# Mutating a minibinder against a gp53-like domain-containing protein

The target is a gp53-like domain-containing protein from Enterobacteriaceae.

Target sequence: MMPVSRYLCIFINVGLQYSISEPDTETVVYTLPGGYKLMAFNRLVNNSTAVGTGVTTHITFPQAFPSRLIAVFATKKNYVQAVVSCENQSLTGFDAVVTLITTIAGGITSTRAMFFAIGK

Starting minibinder sequence: SKKEELEEQFEEFLEEVNVKNEELLFLALVSFQMLMAMFEENPDNYEEMKENFEEMMEIFKELQQ

In silico complex, binder last:
């Protein structure tokens, strides 16, 4: 079975063009054939210490999508047990809602989350 | 490893759906690499990241249709 990295090498060898922008150490933007864009980036998001209470942080994409937001994925970066949902999505951003599954000690009121968005 | 399991699942997905559009296949490959990079940065999130990989594969089926 061919590894995923070998697929990418094949496409480069047949001349498919793409570009990568890394405006800072926590942001990567791919511009791909067909007008597609991929954006991966980290943000601090707010959370409450109360289980089941969602706390919202508005997230602006590194760049606006020109025409369509296809998907946004999120995962938290630290050990805090929480769900991160991506609500009110638009071409320019979305609302990250963090809802704790377990209590957290020490008055921690924010977490770092990683986001990945696909669009064109 | 968990990384290898995700890679194998994605490779099996690509073979099963047999994506014809080169632009969509390239999008899939780069998308998988980006999610894998996110997982590698915090591997304790395996179950959450597995759900993200599964959702990504479903989105691809929809885009191909």
């Amino acid at each position: 079975m061919m590894p995923v990295s070998r697929y990418l090498c094949i496409f480069i060898n047949v001349g498919l063009q793409y570009s990568i922008s890394e405006p800072d150490t926590e942001t990567v933007v791919y511009t791909l054939p067909g007008g597609y864009k991929l954006m991966a980036f980290n943000r601090l998001v707010n959370n409450s210490t109360a289980v089941g209470t969602g706390v919202t942080t508005h997230i602006t994409f590194p760049q606006a999508f020109p025409s369509r937001l296809i998907a946004v994925f999120a995962t938290k970066k630290n050990y805090v047990q929480a769900v991160v949902s991506c609500e009110n999505q638009s071409l320019t951003g979305f609302d990250a809602v963090v809802t704790l599954i377990t209590t957290i000690a020490g008055g921690i009121t924010s977490t770092r989350a990683m986001f990945f968005a696909i669009g064109k | 490893s968990k990384k290898e399991e995700l890679e194998e699942q994605f490779e099996e997905f690509l073979e099963e759906v047999n994506v014809k559009n080169e632009e969509l296949l390239f999008l899939a490959l780069v998308s998988f690499q980006m999610l894998m990079a996110m997982f590698e940065e915090n591997p304790d999130n395996y179950e959450e990241m597995k759900e993200n990989f599964e959702e990504m594969m479903e989105i691809f089926k929809e885009l191909q249709q």

All structures and binding effects described here are computed, not measured.

## Design 1: L27V + N52I

With L27V + N52I, predicted affinity is higher than for the starting design. In binder helix 2, the shorter valine keeps target Y36 and L38 and trades I118 for L32. In helix 3, position 52 still lies against target F73, now with a hydrocarbon side chain that plausibly suits the ring better than an amide. Binder M34 and M56 also gain contacts. Either mutation could be responsible, and both carry forward in the new parent.

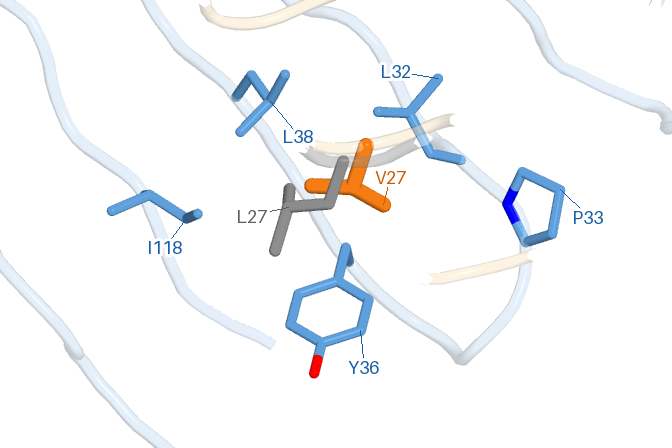
L27V near target L32, Y36, L38 and I118, with the old side chain in gray, the new one in orange and target residues in blue. Each close-up shows one of several predicted models, with close polar atoms joined by dashes; the text counts only contacts that most of the models share.

## Design 2: E22D + E23F

E22D + E23F is predicted to bind much more weakly than the parent. At the start of helix 2, aspartate 22 still meets target F11, while phenylalanine 23 extends its contact from target P33 to L16 and G34. The contacts do not explain the loss, a reminder that touching more of the target need not help. The parent stays.

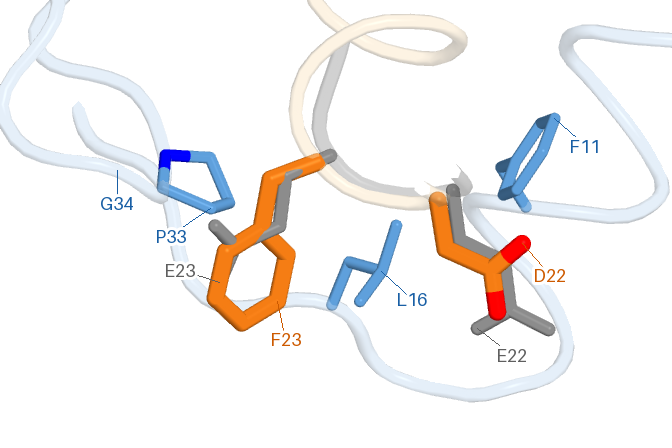
E22D + E23F beside target F11, L16, P33 and G34.

## Design 3: L14I + M38A

Predicted affinity is lower for L14I + M38A, so neither is kept. In helix 1, isoleucine only grazes target Y7, which leucine rested against. In helix 2, methionine 38 spans target M114, F115 and F116, whereas alanine reaches only F116. Removing the long side chain probably leaves this patch underfilled, though position 14 may contribute too.

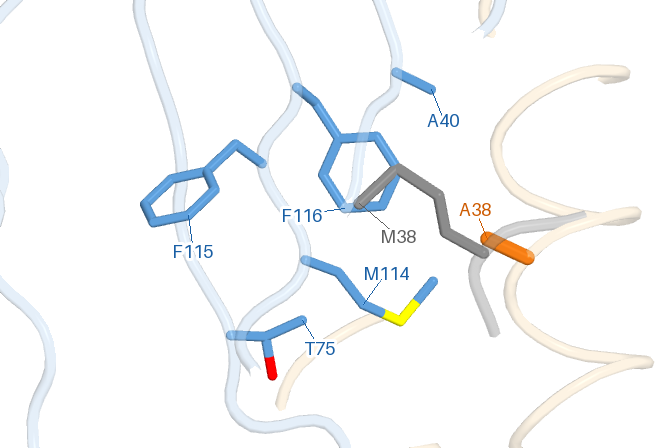
M38A with target M114, F115 and F116.

## Design 4: E11R + E55I

E11R + E55I leaves predicted affinity about unchanged. Position 11 in helix 1 touches target M1 despite the charge reversal, and position 55 in helix 3 stays on target F73, although binder I59 loses that ring. Neither site appears to need its negative charge, unless opposing effects cancel. The parent is retained.

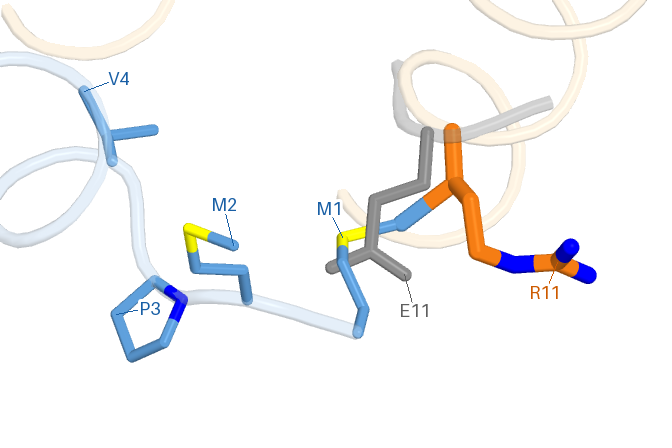
E11R near target M1, M2, P3 and V4.

## Design 5: V27M + S31D

The V27M + S31D design is predicted to bind far worse and is dropped. Its placement on the target is too uncertain to read contacts from. In the parent, V27 nestles among target L32, Y36 and L38, and S31, one helical turn along, sits just short of L38, F116 and I118. Aspartate would bring a charge to this greasy surface, and methionine might crowd it.

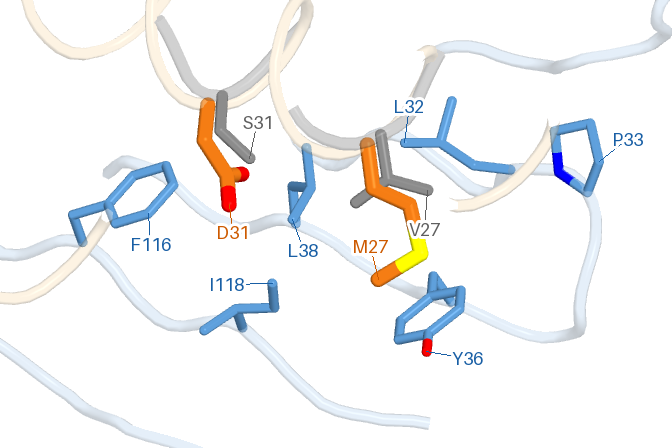
V27M + S31D laid onto the parent's pose, with target L32, Y36, L38, F116 and I118.

## Design 6: N42D + F60M

For N42D + F60M, predicted affinity falls. Binder N42, in the loop after helix 2, hydrogen-bonds to the backbone of target K76 and K77. Aspartate loses these bonds, perhaps because it cannot donate hydrogens as the amide can, and forms no salt bridge with either lysine. In helix 3, methionine 60 only brushes target I118, where phenylalanine made firm contact. Both mutations are discarded.

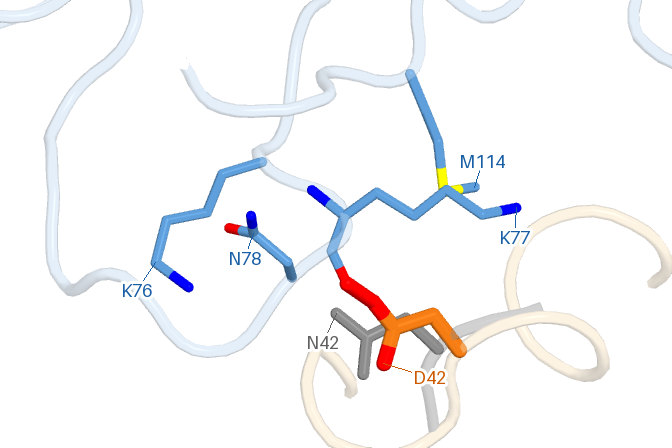
N42D next to target K76, K77, N78 and M114.

## Design 7: F10W + I52L

F10W + I52L is predicted to bind much worse than the parent, which stands. The bulkier tryptophan in helix 1 nearly loses target V4, while binder L14 and E22 let go of target Y7 and F11. Leucine 52 still meets target F73. The lost contacts point toward a disturbance around helix 1, but the altered branching at 52 could also matter.

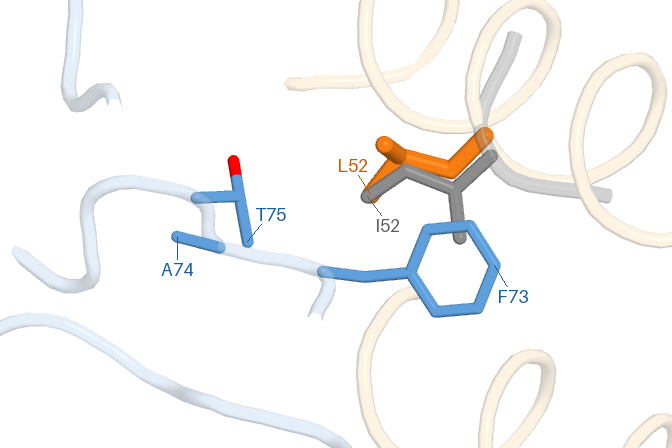
I52L with target F73, A74 and T75.

## Design 8: E22F + S31N

Predicted affinity drops sharply with E22F + S31N, and the pair is set aside. No reliable binding geometry emerges, so it is unclear whether phenylalanine 22 keeps glutamate's contact with target F11. Both replacements of S31 have now accompanied this kind of result. Although neither is tested alone, the space beside target L38, F116 and I118 may not admit a larger polar group, charged or neutral.

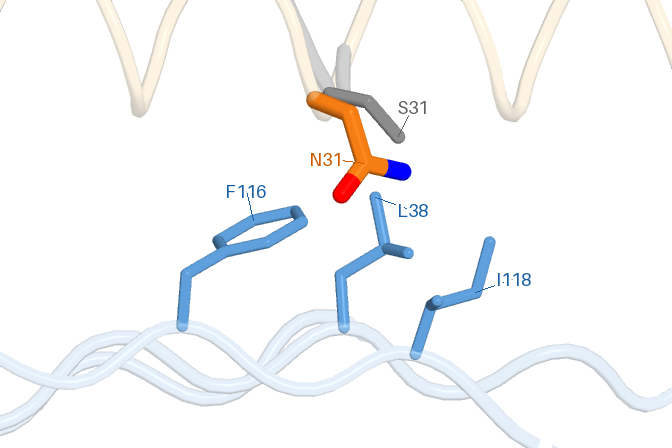
S31N superimposed on the parent's pose, near target L38, F116 and I118.

## Design 9: L14N + F60L

L14N + F60L is predicted to bind more weakly, leaving the parent in place. Polar asparagine keeps only marginal contact with target Y7, and leucine 60 has no lasting contact with the target. As with methionine earlier, a smaller side chain at 60 seems to fall short of target I118, though the two mutations cannot be weighed separately.

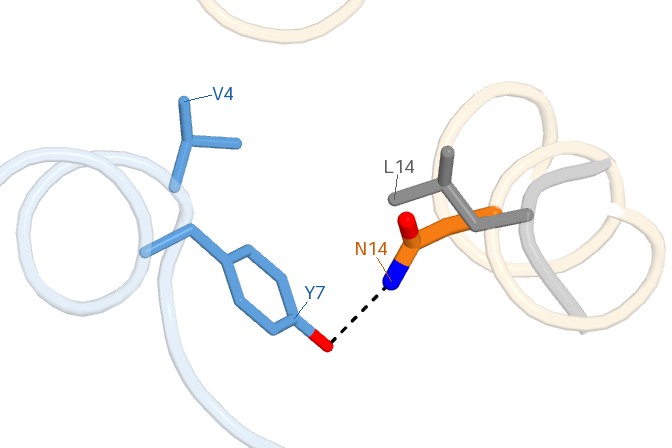
L14N near target V4 and Y7.

## Design 10: L35W + M56L

With L35W + M56L, the binder is predicted to bind worse, and neither mutation advances. Leucine 35 in helix 2 rests on target F116, but tryptophan finds no stable partner, possibly because it is too large for the site. In helix 3, leucine 56 keeps target F73 and F116 but misses I118, which the longer methionine reaches.

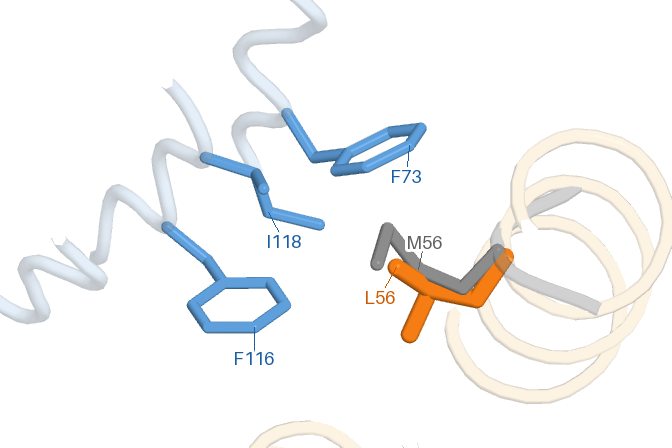
M56L facing target F73, F116 and I118.

## Design 11: L14F + M38Q

Predicted affinity is much lower for L14F + M38Q, so the parent remains. Phenylalanine 14 scarcely meets target Y7. Glutamine 38 retains target M114 and F116 but loses F115. Nearby, binder E41 loses target M114, and binder N42 loses its bond to the K76 backbone. Glutamine has roughly methionine's length, so this patch may require hydrophobic character as well as reach.

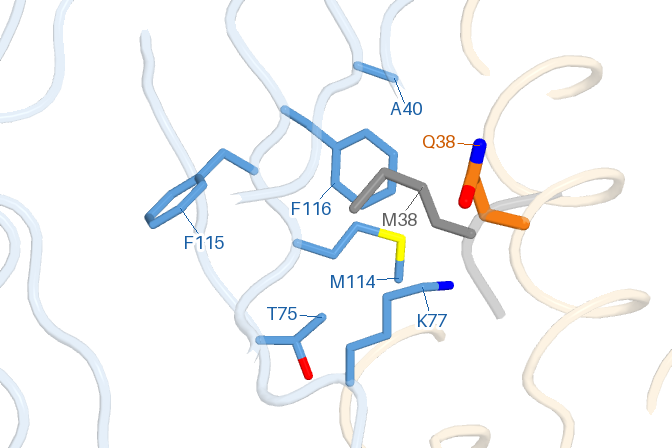
M38Q with target K77, M114, F115 and F116.

## Design 12: E48F + F60L

E48F + F60L is predicted to bind far more weakly and is not adopted. Glutamate 48 in helix 3 hydrogen-bonds to target T75. Phenylalanine lies against A74 and T75 but cannot make that bond, and leucine 60 again leaves target I118. The drop exceeds that of design 9, which also carries F60L, suggesting that the hydrogen bond is worth more than the added nonpolar contact.

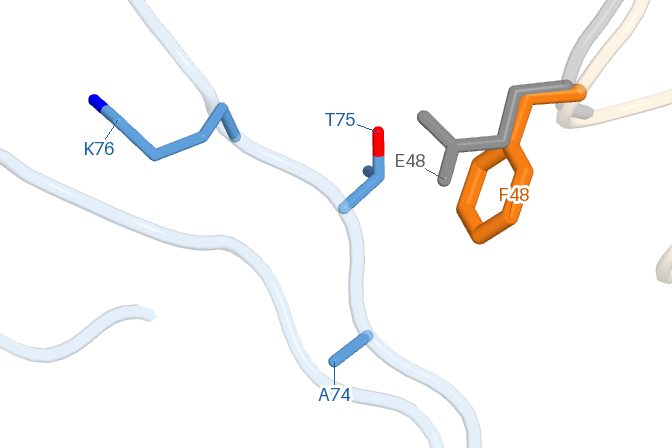
E48F beside target A74, T75 and K76.

## Design 13: L29F + E41D

L29F + E41D brings a large fall in predicted affinity, and the parent is kept. In helix 2, phenylalanine 29 holds target Y7 and F11 but swaps L8 for V4, while binder F10 loses V4. At the end of that helix, aspartate 41 preserves the salt bridge to target K77 but loses the hydrogen bond to target N42 and the contact with M114. Glutamate's extra length may therefore matter alongside its charge.

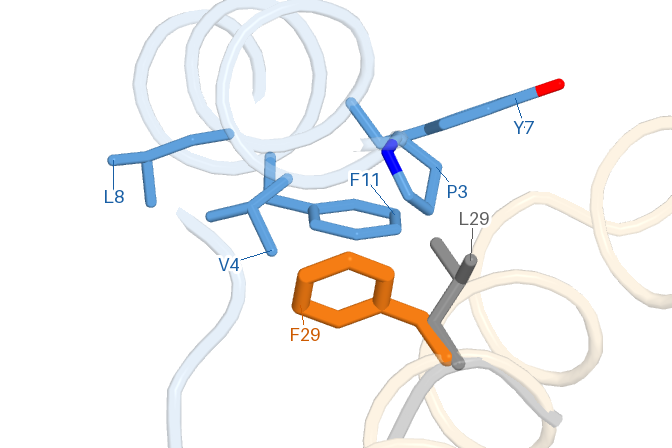
L29F among target V4, Y7, L8 and F11.

## Design 14: F10Y + E23K

The F10Y + E23K pair is predicted to bind much worse and goes no further. Tyrosine adds only a hydroxyl, yet position 10 no longer holds target V4. Lysine 23 touches target P33 just as glutamate does, so the contacts reveal no cost of the charge reversal. Either mutation could account for the decline.

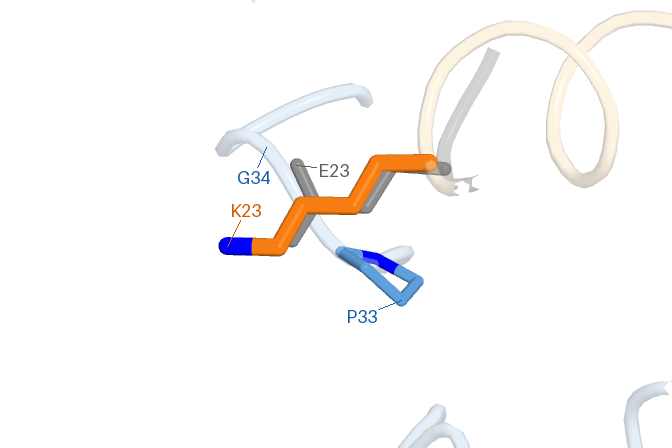
E23K next to target P33 and G34.

## Design 15: F26M + Q33E

F26M + Q33E is predicted to bind more tightly than the parent. In helix 2, methionine 26 keeps target F11, L16, Y18 and P33 and adds L8, perhaps because a flexible chain follows this hydrophobic pocket better than a rigid ring. Glutamate 33 settles against target V4, whereas glutamine only skimmed L8.

Binder F10 shifts from target V4 to M1, which binder F32 also meets. Binder L14 and E22 lose target Y7 and F11, so those contacts appear dispensable. Credit belongs to the pair, and this design becomes the parent.

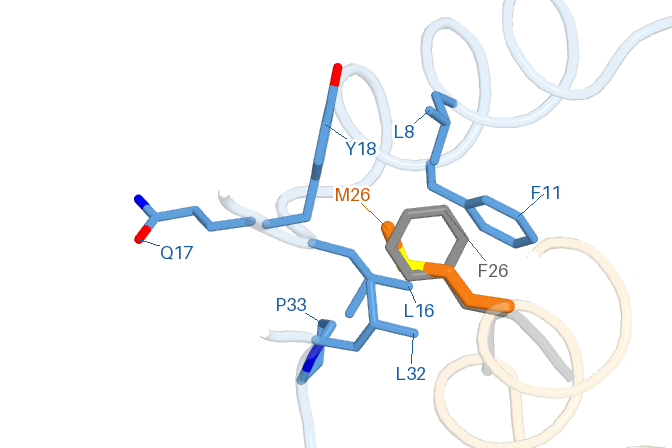
F26M surrounded by target L8, F11, L16, Y18 and P33.

## Design 16: E48D + E55R

Predicted affinity holds roughly level with E48D + E55R, so the new parent stays. Aspartate 48 preserves the hydrogen bond to target T75, suggesting that a carboxylate of either length serves here. Arginine 55 lies against target F73, as glutamate and isoleucine do, again implying that this position tolerates varied chemistry.

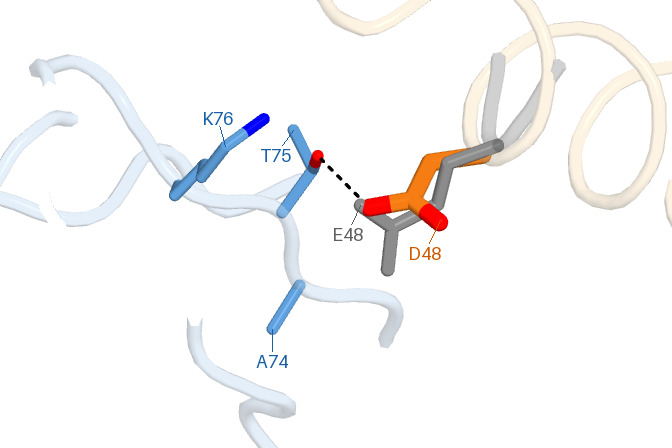
E48D with target A74, T75 and K76.

## Design 17: E23V + L24R

E23V + L24R is predicted to bind worse and is left behind. Valine 23 keeps target P33 and adds Y36, but arginine 24 gives up leucine's faint contact with Y36. Binder V27 and L63 also lose target L38 and I70. These scattered changes may reflect a small shift in how the binder sits, without singling out either mutation.

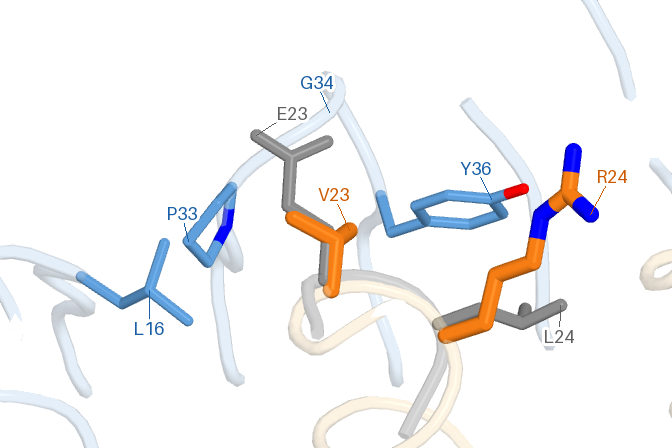
E23V + L24R near target L16, P33, G34 and Y36.

## Design 18: M26Y + M56I

With M26Y + M56I, predicted affinity is lower and the parent is unchanged. Tyrosine 26 touches the same target residues as methionine, while binder F10 returns from target M1 to V4, as when position 26 was last aromatic. Isoleucine 56, like leucine before it, keeps target F73 and F116 but misses I118. That lost reach is a plausible cause, as is a poorer fit of the ring at 26.

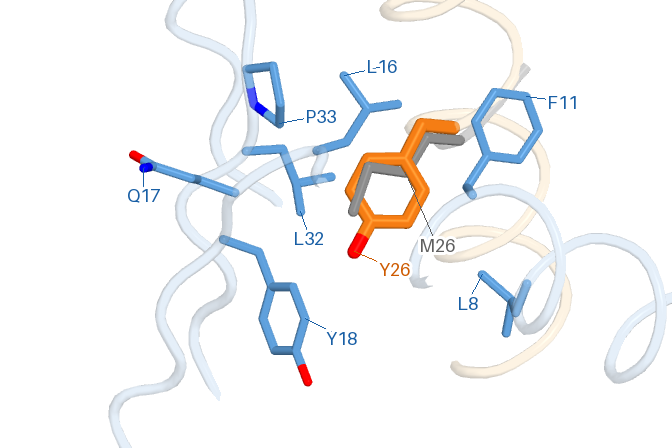
M26Y amid target L8, F11, L16, Y18 and P33.

## Design 19: E41I + E55N

E41I + E55N is predicted to bind much more weakly and is not taken forward. Isoleucine 41 loses the salt bridge to target K77, the hydrogen bond to target N42 and the contact with M114. Binder M38 also comes away from target M114, F115 and F116. Asparagine 55 stays on target F73, and that position has seemed tolerant, making E41I the likelier cause.

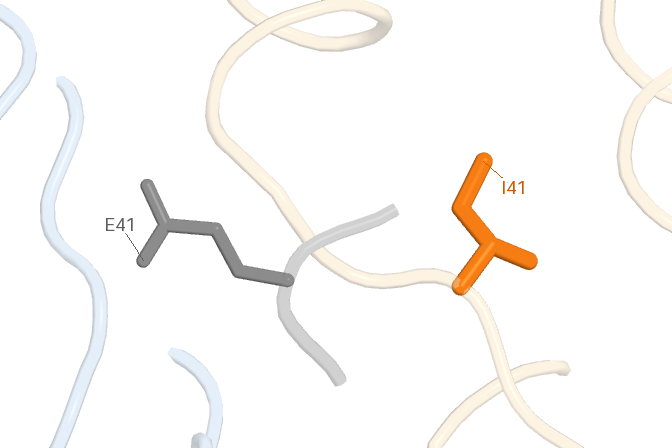
E41I with the parent binder laid onto the new pose, where no target residue is close enough to be drawn.

## What the predictions favor for this target

The best design overall is design 15, carrying F26M + L27V + Q33E + N52I. It is predicted to bind far more tightly than the starting design, with a confidently modelled interface.

Final sequence: SKKEELEEQFEEFLEEVNVKNEELLMVALVSFEMLMAMFEENPDNYEEMKEIFEEMMEIFKELQQ

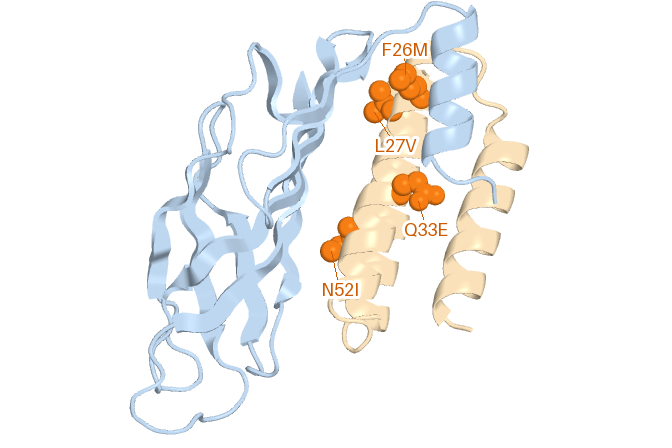
The final complex, with the target in pale blue, the binder in pale orange and side chains that differ from the start as orange spheres.

Because mutations come in pairs, preferences at single positions are inferences. The predictions favor a closely fitted hydrophobic face on binder helix 2: flexible methionine at 26 for the pocket around target F11 and Y18, compact valines at 27 and 30 against L32 and L38, and leucines at 29 and 35. Binder M34 and M38 cover the surface around target F116, and E33 rests by V4. In helix 3, I52 suits target F73, while M56 and F60 have the reach for I118.

At the polar edge, the predictions favor glutamate at binder 41 for target K77 and N42, asparagines at binder 42 and 45 for the backbone around target K76, and a carboxylate at 48 for T75. Binder positions 11 and 55 appear permissive.

The changes to avoid are larger polar residues at binder 31, bulkier rings at 10, 29 and 35, less reach at 38, 41, 56 and 60, and a polar residue at 38. Replacing the hydrogen-bonding side chains at 41 or 48 with hydrophobic ones also accompanies much lower predicted affinity.